# Mutating an antibody against a bacterial LysM domain

The surface this antibody covers is a patch of helix and loop on a bacterial LysM peptidoglycan-binding domain-containing protein. It mixes hydrophobic side chains with charged ones and exposed backbone. The binder is an Fv, made of heavy and light variable domains.

Target sequence: MPGAENAGKPGYYTVKPGDTLIRIGLENGQSWKDIARWNNLENANLIEVGQVLRVVPPAAAAATAVAS

Starting binder: VH: QVQLVESGGGLVKPGGSLRLSCAASGFTFSDALMNWVRQAPGKGLEWVGRILTKLQGGTTDHAAPVKGRFAISRDDSENTLYLQMNSLKTEDTAVYYCTTELEDLGGGEGDLIDVWGQGTMVTVSS VL: DIQMTQSPSSLSASVGDRVTITCRAGQSIKKFLNWYQQKPGKAPKLLIYAASNLYSGVPSRFSGSGSGTDFTLTISSLQREDFATYYCQQFREYTSFGGGTKVEIK

This is the structural model for those sequences.
């Protein structure tokens, strides 16, 4: 699955049945457009169940990695 | 132009069956999460159920009042959503709408699409 | 399922009035809240999505606010074409609608 190497890491989210980027953004407090950009998604509707997405800003993800 | 058109409504007796169709055009139907919503005459909007995309598992969910009696299906090759209604009750009398879930169906321009059909009337009466 | 309580159920107002409609969710729905406008014999039209975002083509006199359980739709200066029924919709857990607010001419 895309992004599987990041499964379970802080700042990453595993796509569930019925998710859309809008819903994932609202659950994680992020803009769906930002999530699309951070994951290089050309089509927001082609996310797959089990796909792992970055749901934090790259700077915040870098800061999170240092702290953990 | 994005459009949804419902059909198949009519008069049916309690206990009867009816199948509604929703023809989609102007967007990639196979990418869309689809809903059925109904509205009894003079009343508010009530969610009926949804169907996921094939990529999301193709499963359905239904509101409690219709669970076990209604079935949602889709034919992506015909761009058509269906609602099979069985064991109809007088309280199922309503205009039935098909709708998209608000999503970026516009091909990557960041345009969110929320589309409703004009509805089809189902009357369940003795 | 998440109960949505909308108030008032109806109101009378004049052109130019500021109109405020509220919606309360039975549990937190974060910002999973849409507002719709419906005129008689027509399908609902989306006004506001995700609590506060103006949908494409909707006049800027419409605005939304709130998060969690309490949400507000505001029409800053009511126009003749705004006399309609308004619905909130939560979409965090499946979906459900508020009971509607009918805005009538005074």
């Amino acid at each position: 699955m895309p992004g599987a190497e990041n499964a379970g890491k802080p700042g990453y989210y595993t796509v569930k049945p019925g998710d859309t980027l809008i819903r994932i953004g609202l659950e994680n407090g992020q803009s769906w457009k930002d999530i699309a950009r951070w994951n290089n998604l050309e089509n927001a509707n082609l996310i797959e169940v089990g796909q792992v997405l970055r749901v934090v800003p790259p700077a915040a993800a870098a800061a999170t990695a240092v702290a953990s | 132009q994005v459009q949804l058109v419902e059909s198949g409504g009519g008069l049916v007796k309690p206990g009867g069956s009816l199948r509604l169709s929703c023809a989609a055009s102007g967007f990639t139907f196979s990418d869309a999460l689809m809903n059925w919503v109904r509205q009894a005459p003079g009343k508010g909007l009530e969610w009926v159920g949804r169907i996921l995309t094939k990529l999301q598992g193709g499963t359905t969910d239904h509101a409690a009042p219709v669970k076990g009696r209604f079935a949602i299906s889709r034919d992506d090759s015909e761009n058509t959503l269906y609602l099979q209604m069985n064991s109809l009750k007088t309280e199922d009398t309503a205009v039935y709408y098909c709708t998209t879930e608000l999503e970026d169906l516009g091909g990557g321009e960041g345009d969110l699409i929320d589309v409703w059909g004009q509805g089809t009337m189902v009357t369940v009466s003795s | 399922d998440i109960q949505m309580t909308q108030s008032p159920s109806s109101l009378s107002a004049s052109v130019g009035d500021r109109v405020t409609i509220t919606c309360r969710a039975g549990q937190s729905i974060k910002k999973f809240l849409n507002w719709y406008q419906q005129k008689p014999g027509k399908a609902p039209k989306l006004l506001i999505y995700a609590a506060s975002n103006l949908y494409s083509g909707v006049p800027s006199r419409f605005s939304g606010s709130g998060s969690g359980t309490d949400f507000t739709l505001t029409i800053s200066s009511l126009q003749r074409e705004d006399f309609a029924t308004y619905y909130c919709q939560q979409f965090r857990e499946y979906t459900s609608f508020g009971g509607g607010t009918k805005v009538e001419i005074k």

The structures and effects on binding described here are computed, so they are plausible estimates rather than measurements. Residues are numbered sequentially along each chain. Each mutant is made from, and compared with, the parent sequence, meaning the best design so far.

## Heavy T28N

Q: Heavy Thr28, in CDR-H1, has no steady contact with the target. Is predicted binding weaker or stronger with T28N?

A: Neither. Asn28 also makes no lasting contact, so this swap of small polar residues probably goes unnoticed by the target. The parent sequence stays.

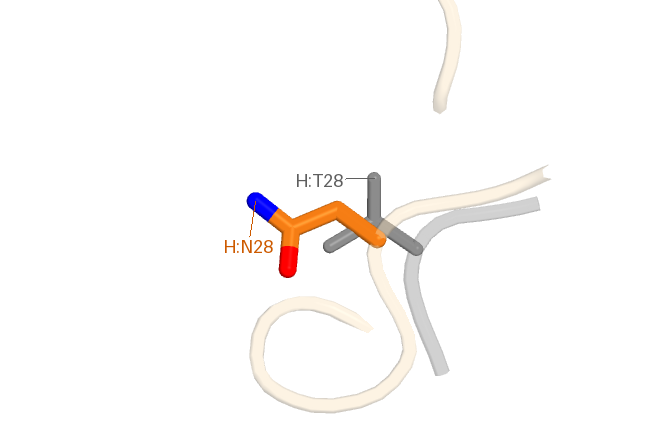
Heavy T28N, with no target residue near enough to draw; close-ups show the old side chain in gray, the new in orange and target residues in blue. Each close-up shows one of several predicted models, with close polar atoms joined by dashes; some don't hold up in repeat predictions, and the text doesn't count them.

## Light Y94F

Q: Light Tyr94, in CDR-L3, only grazes target Arg23. True or false: Y94F weakens predicted binding.

A: False; it barely shifts. Phe94 grazes Arg23 in the same way, suggesting that the hydroxyl contributes little. Tyr94 is kept.

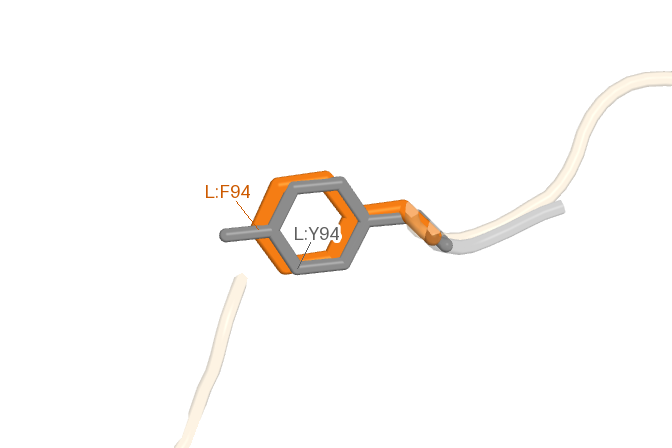
Light Y94F, with no target residue close enough to draw.

## Heavy L33F

Q: Heavy Leu33, in CDR-H1, lightly brushes target Gly18 and Thr20. Identify the impact of L33F on predicted binding strength.

A: It increases. Phe33 rests against target Gly18, Asp19 and Thr20. Glycine leaves backbone exposed, and the broad ring probably covers this loop better than leucine can. The mutant becomes the parent sequence.

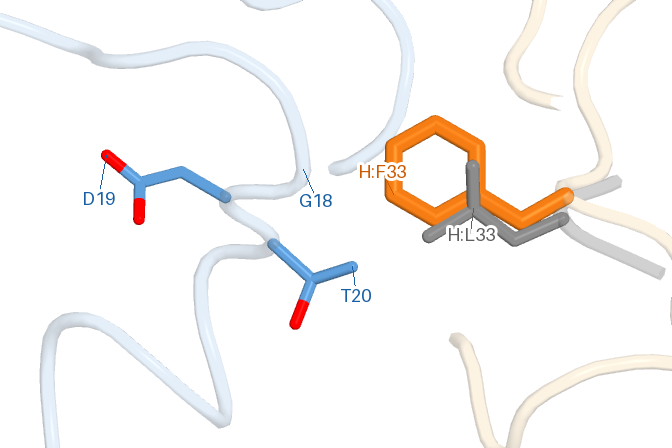
Heavy L33F beside target Gly18, Asp19 and Thr20.

## Heavy D114E

Q: Heavy Asp114, in CDR-H3, makes no steady target contact. Does D114E do anything to predicted binding at all?

A: Yes, it strengthens it. Glu114 has no steady contact either, so the contacts do not explain the gain, though an indirect effect on loop shape is possible. D114E is carried forward.

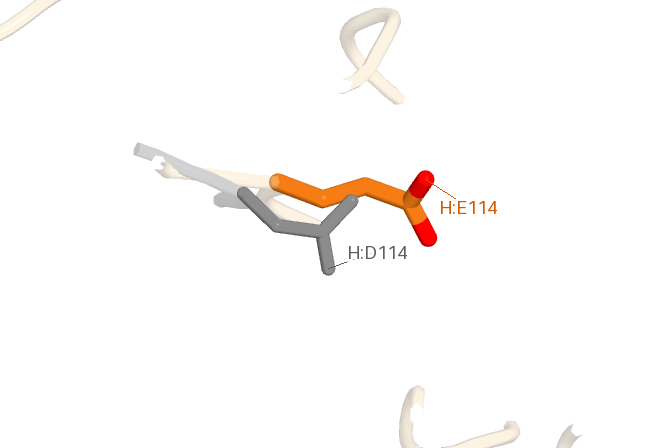
Heavy D114E, with no target residue near enough to show.

## Light K30R

Q: Light Lys30, in CDR-L1, forms a salt bridge with target Glu27 and hydrogen-bonds to its backbone. Is the binder predicted to be weaker or stronger with K30R?

A: Neither. Arg30 keeps both interactions, lies against Glu27 and adds a hydrogen bond to the backbone of target Leu26. The positive charge, which both residues supply, may be what matters. Lys30 stays.

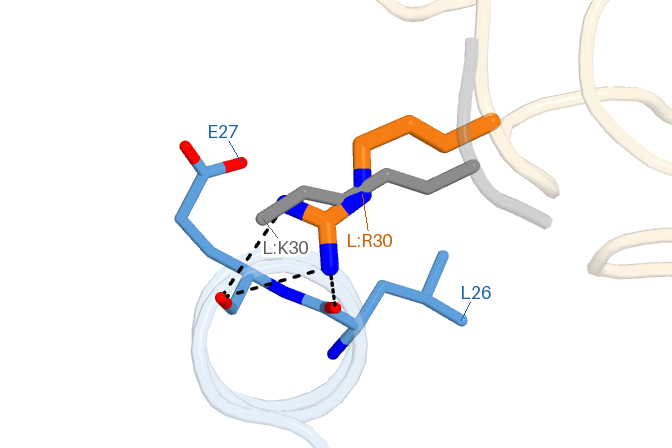
Light K30R with target Leu26 and Glu27.

## Heavy L55D and heavy L102S

Q: Heavy Leu55, in CDR-H2, sits against target Leu46 and Glu48, while heavy Leu102, in CDR-H3, just brushes target Ile22. True or false: L55D with L102S weakens predicted binding.

A: True, and by a wide margin. Asp55 has no steady contact, and Ser102 hydrogen-bonds to target Asn45. A short acid is probably a poor partner for a leucine and a glutamate, but the effects of the two mutations cannot be separated. Neither is kept.

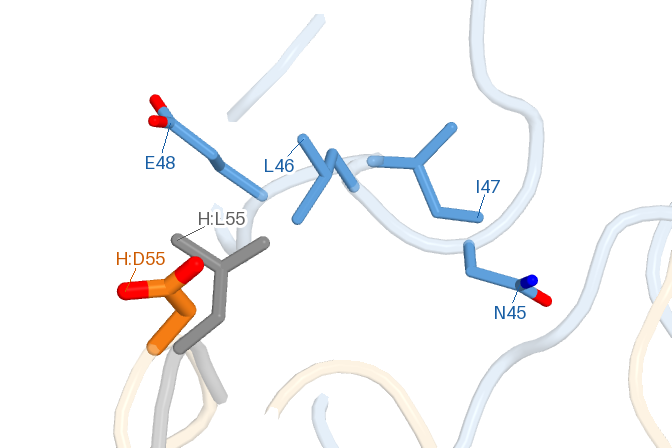
Heavy L55D with target Asn45, Leu46, Ile47 and Glu48.

## Heavy L55M and light A50L

Q: Heavy Leu55 contacts target Leu46 and Glu48, and light Ala50, in CDR-L2, nestles against target Leu26. Identify the impact of L55M with A50L on predicted binding strength.

A: It decreases sharply. The binder shifts position, neither new residue holds a steady contact, and light Phe91 loses its packing against Leu26. Leucine may be too bulky for alanine's place, although Met55 could also be responsible. The parent sequence stays.

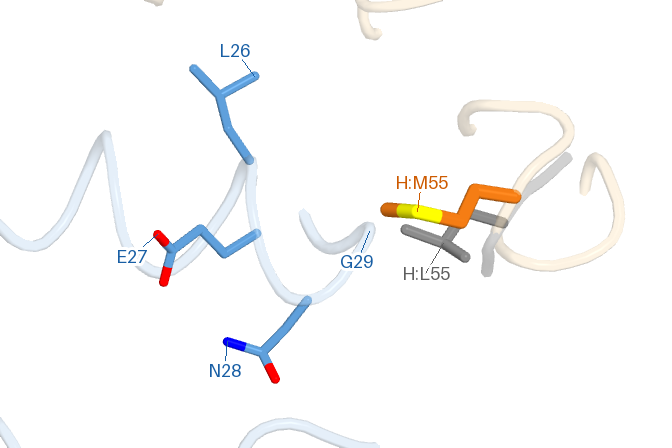
Heavy L55M, with the old binder overlaid on the new pose and target Leu26, Glu27, Asn28 and Gly29 drawn.

## Heavy L102P and light F32V

Q: Heavy Leu102 grazes target Ile22, and light Phe32, in CDR-L1, lies across target Arg23, Leu26 and Glu27. Do L102P and F32V together do anything to predicted binding?

A: Yes, they weaken it greatly. Pro102 still grazes Ile22, but Val32 reaches only Leu26. Light Phe91 loses Leu26, while light Lys30 gains packing against Glu27. Valine may be too small to cover the helix, proline may distort CDR-H3, or both. The pair is dropped.

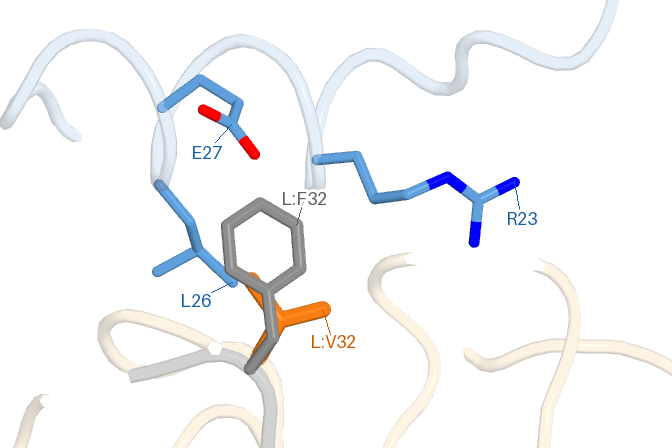
Light F32V with target Arg23, Leu26 and Glu27.

## Heavy E103Q and heavy G110D

Q: In CDR-H3, heavy Glu103 rests on target Thr20, and heavy Gly110 skims target Trp32 and Lys33. Is predicted binding weaker or stronger with E103Q and G110D?

A: Stronger. Gln103 keeps Thr20 and adds a hydrogen bond to target Asn45, while heavy Leu55 gains contact with target Ile47. Asp110 still only skims Trp32 and Lys33. The new hydrogen bond may help, as may an acid near Lys33, but neither mutation is tested alone. Both enter the parent sequence.

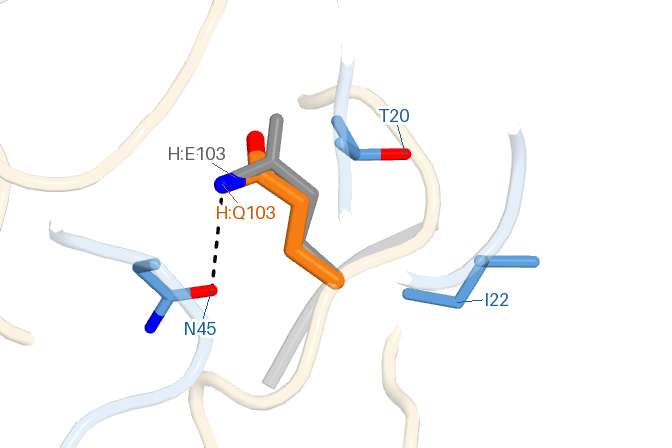
Heavy E103Q with target Thr20, Ile22 and Asn45.

## Heavy R50T

Q: Heavy Arg50, in CDR-H2, makes only glancing contact with target Gly18. True or false: R50T weakens predicted binding.

A: True, severely. Thr50 has no steady contact, and other contacts rearrange. Heavy Phe33 loses target Gly18 and Asp19, heavy Asp31 moves from target Asn45 to Leu46, and heavy Leu55 and Gln103 hydrogen-bond to the target backbone at Val49 and Leu21, respectively. The long arginine probably holds neighbouring binder residues in place. It is retained.

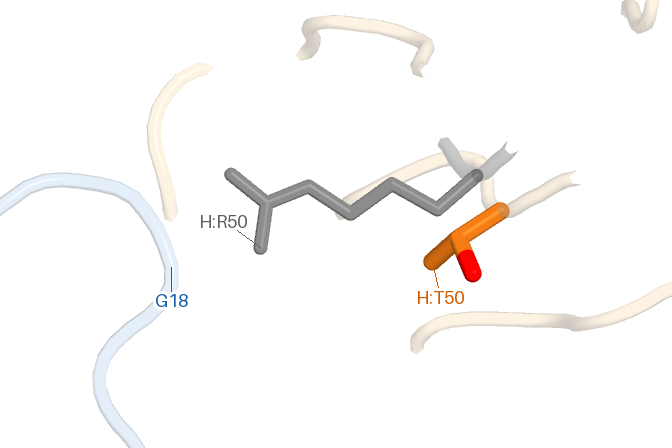
Heavy R50T near target Gly18.

## Heavy L55F

Q: Heavy Leu55 now lies against target Leu46, Ile47 and Glu48. Identify the impact of L55F on predicted binding strength.

A: It is essentially unaffected. Phe55 covers the same residues, and light Phe91 gains packing against target Arg23. Either hydrophobic side chain seems adequate for this loop. Leu55 stays.

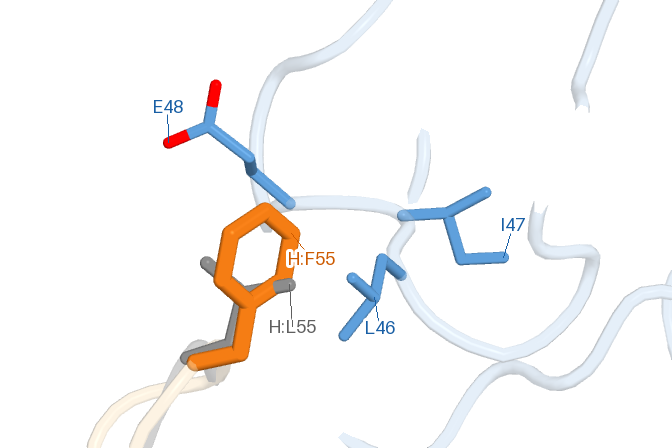
Heavy L55F with target Leu46, Ile47 and Glu48.

## Heavy D104Y

Q: Heavy Asp104, in CDR-H3, leans on target Trp32 and makes a backbone hydrogen bond to target Asn45. Does D104Y do anything to predicted binding at all?

A: Yes, it weakens it. Tyr104 keeps both interactions and also reaches target Ala44, so the contacts do not account for the decline. The aspartate's charge or small size may matter. Asp104 is kept.

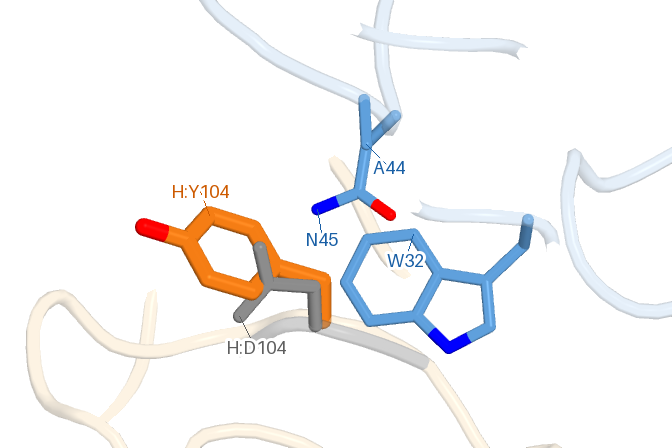
Heavy D104Y with target Trp32, Ala44 and Asn45.

## Light F32I

Q: Light Phe32 spans target Arg23, Leu26 and Glu27. Is the binder predicted to be weaker or stronger with F32I?

A: Neither. Ile32 spans the same residues. Heavy Leu102 and light Tyr49 settle against target Ile22, and light Arg92 against Glu27. An aromatic ring appears unnecessary here, provided the side chain covers the helix. The parent sequence stays.

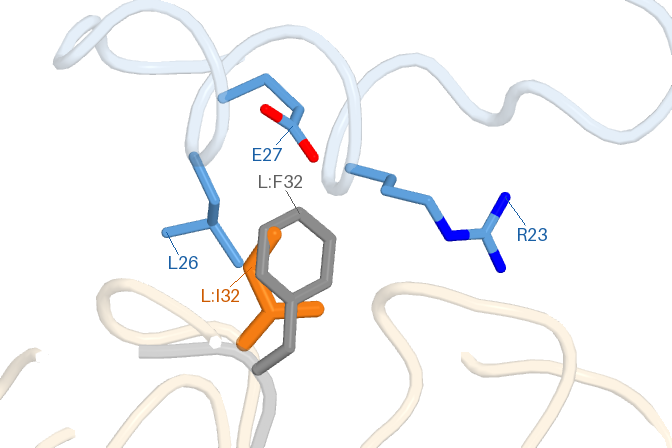
Light F32I with target Arg23, Leu26 and Glu27.

## Heavy Q56K and light F32Y

Q: Heavy Gln56, in CDR-H2, hydrogen-bonds to the backbone of target Gly18, Asp19 and Ile47 and touches target Val49. Light Phe32 covers target Arg23, Leu26 and Glu27. True or false: Q56K with F32Y weakens predicted binding.

A: True, drastically. Lys56 lies against target Pro17, Ile47 and Val49 but keeps only the hydrogen bond to Asp19, and heavy Leu55 loses Ile47. Tyr32 still covers Arg23 and Leu26, and hydrogen-bonds to Glu27 and the Arg23 backbone. Glutamine's amide can both donate and accept hydrogen bonds, so its loss is a plausible cause, but Tyr32 may contribute. Neither mutation is kept.

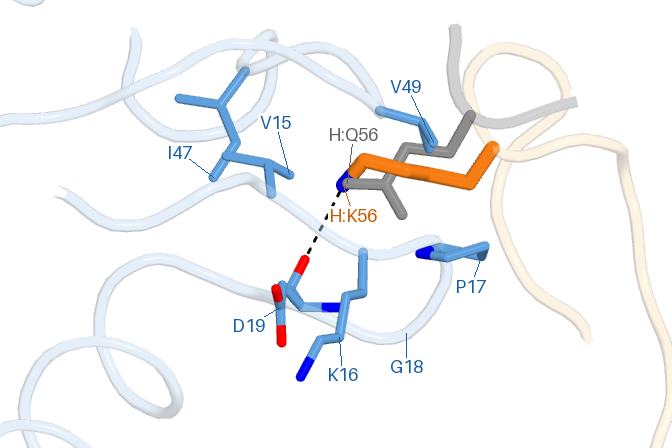
Heavy Q56K with target residues including Pro17, Gly18, Asp19, Ile47 and Val49.

## Heavy E101Y

Q: Heavy Glu101, in CDR-H3, lies against target Arg23 and forms a salt bridge with it. Identify the impact of E101Y on predicted binding strength.

A: It falls steeply. Tyr101 instead contacts target Thr20 and Ile22, hydrogen-bonding to Thr20. Heavy Phe33 loses target Gly18 and Asp19, and heavy Leu55 loses Ile47, while heavy Asp31 and Gln103 pick up target Leu46 and Leu21, respectively. The salt bridge is probably an anchor that these contacts cannot replace. Glu101 stays.

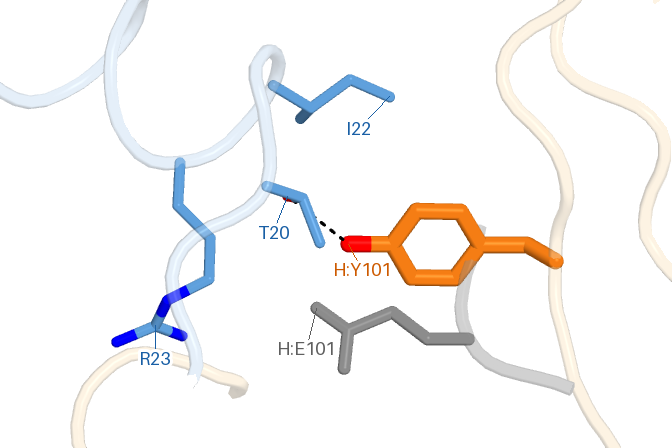
Heavy E101Y, with the old binder overlaid on the new pose and target Thr20, Ile22 and Arg23 drawn.

## Light K31R

Q: Light Lys31, in CDR-L1, only brushes target Leu26. Does K31R do anything to predicted binding at all?

A: Not really; it is neutral. Arg31 brushes Leu26 too, and keeping the charge at such a peripheral position probably changes little. Lys31 is retained.

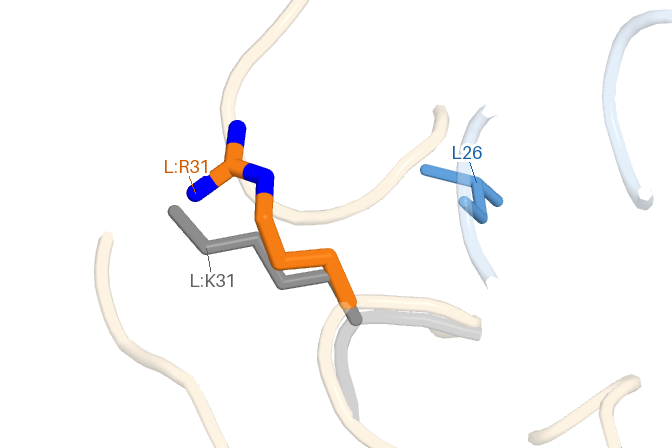
Light K31R near target Leu26.

## Heavy G106V

Q: Heavy Gly106, in CDR-H3, has no steady target contact. Is predicted binding weaker or stronger with G106V?

A: Neither. Val106 also makes no steady contact, although heavy Asp110 now rests against target Lys33. The loop seems to have room for a side chain here. The parent sequence stays.

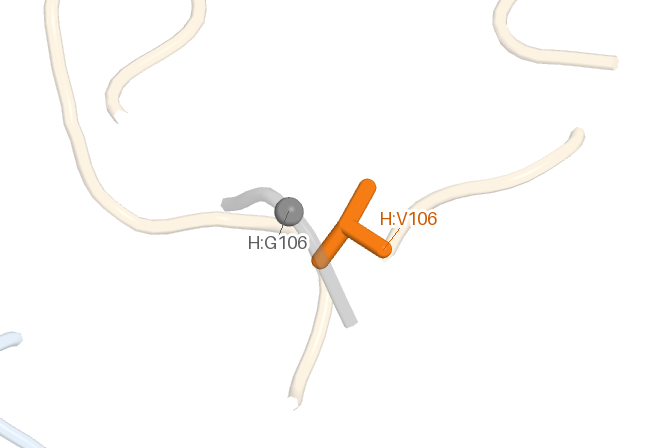
Heavy G106V, with no target residue close enough to draw.

## Heavy L33F, E103Q, G110D and D114E together

The best design carries these heavy-chain mutations and an unchanged light chain. It is predicted to bind far better than the starting binder, and its interface is modelled with confidence.

Final binder: VH: QVQLVESGGGLVKPGGSLRLSCAASGFTFSDAFMNWVRQAPGKGLEWVGRILTKLQGGTTDHAAPVKGRFAISRDDSENTLYLQMNSLKTEDTAVYYCTTELQDLGGGEDDLIEVWGQGTMVTVSS VL: DIQMTQSPSSLSASVGDRVTITCRAGQSIKKFLNWYQQKPGKAPKLLIYAASNLYSGVPSRFSGSGSGTDFTLTISSLQREDFATYYCQQFREYTSFGGGTKVEIK

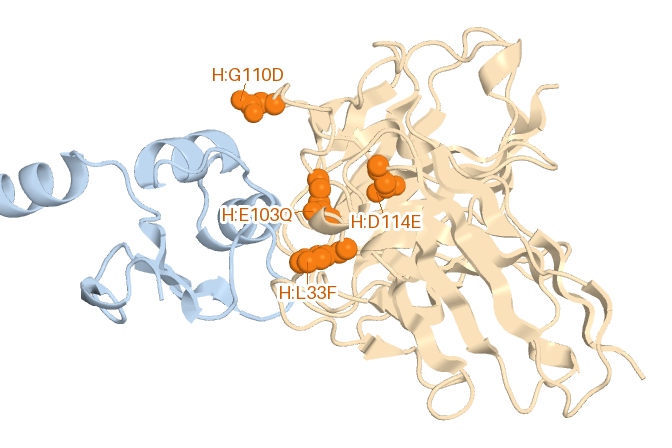
The final complex, with the target in pale blue, the binder in pale orange and side chains that differ from the start as orange spheres.

## What this target wants from a binder

On the target helix bearing Arg23 and Glu27, the predictions favor complementary charges: an acid at heavy 101 for Arg23, and lysine or arginine at light 30, alongside light Arg92, for Glu27. Target Leu26 is covered by light Ala50, light Phe91 and a sizeable hydrophobic residue at light 32, where phenylalanine and isoleucine do about equally well.

On the target loops, they favor phenylalanine at heavy 33 over Gly18 to Thr20, and leucine or phenylalanine at heavy 55 against Leu46 to Glu48. Heavy Gln56 hydrogen-bonds to the backbone of both loops. Heavy Gln103 and Asp104 engage target Asn45, while heavy Leu112 lies against target Ile22 and Trp32. Gln103 is favored as a pair with heavy Asp110, and heavy Glu114 is favored without any steady contact.

The predictions argue against tyrosine at heavy 101 or 104, and against shortening heavy Arg50 to threonine, however little it touches the target. They also disfavor heavy L55D with heavy L102S, heavy L55M with light A50L, heavy L102P with light F32V, and heavy Q56K with light F32Y, though only as pairs. Added contacts alone do not ensure stronger predicted binding.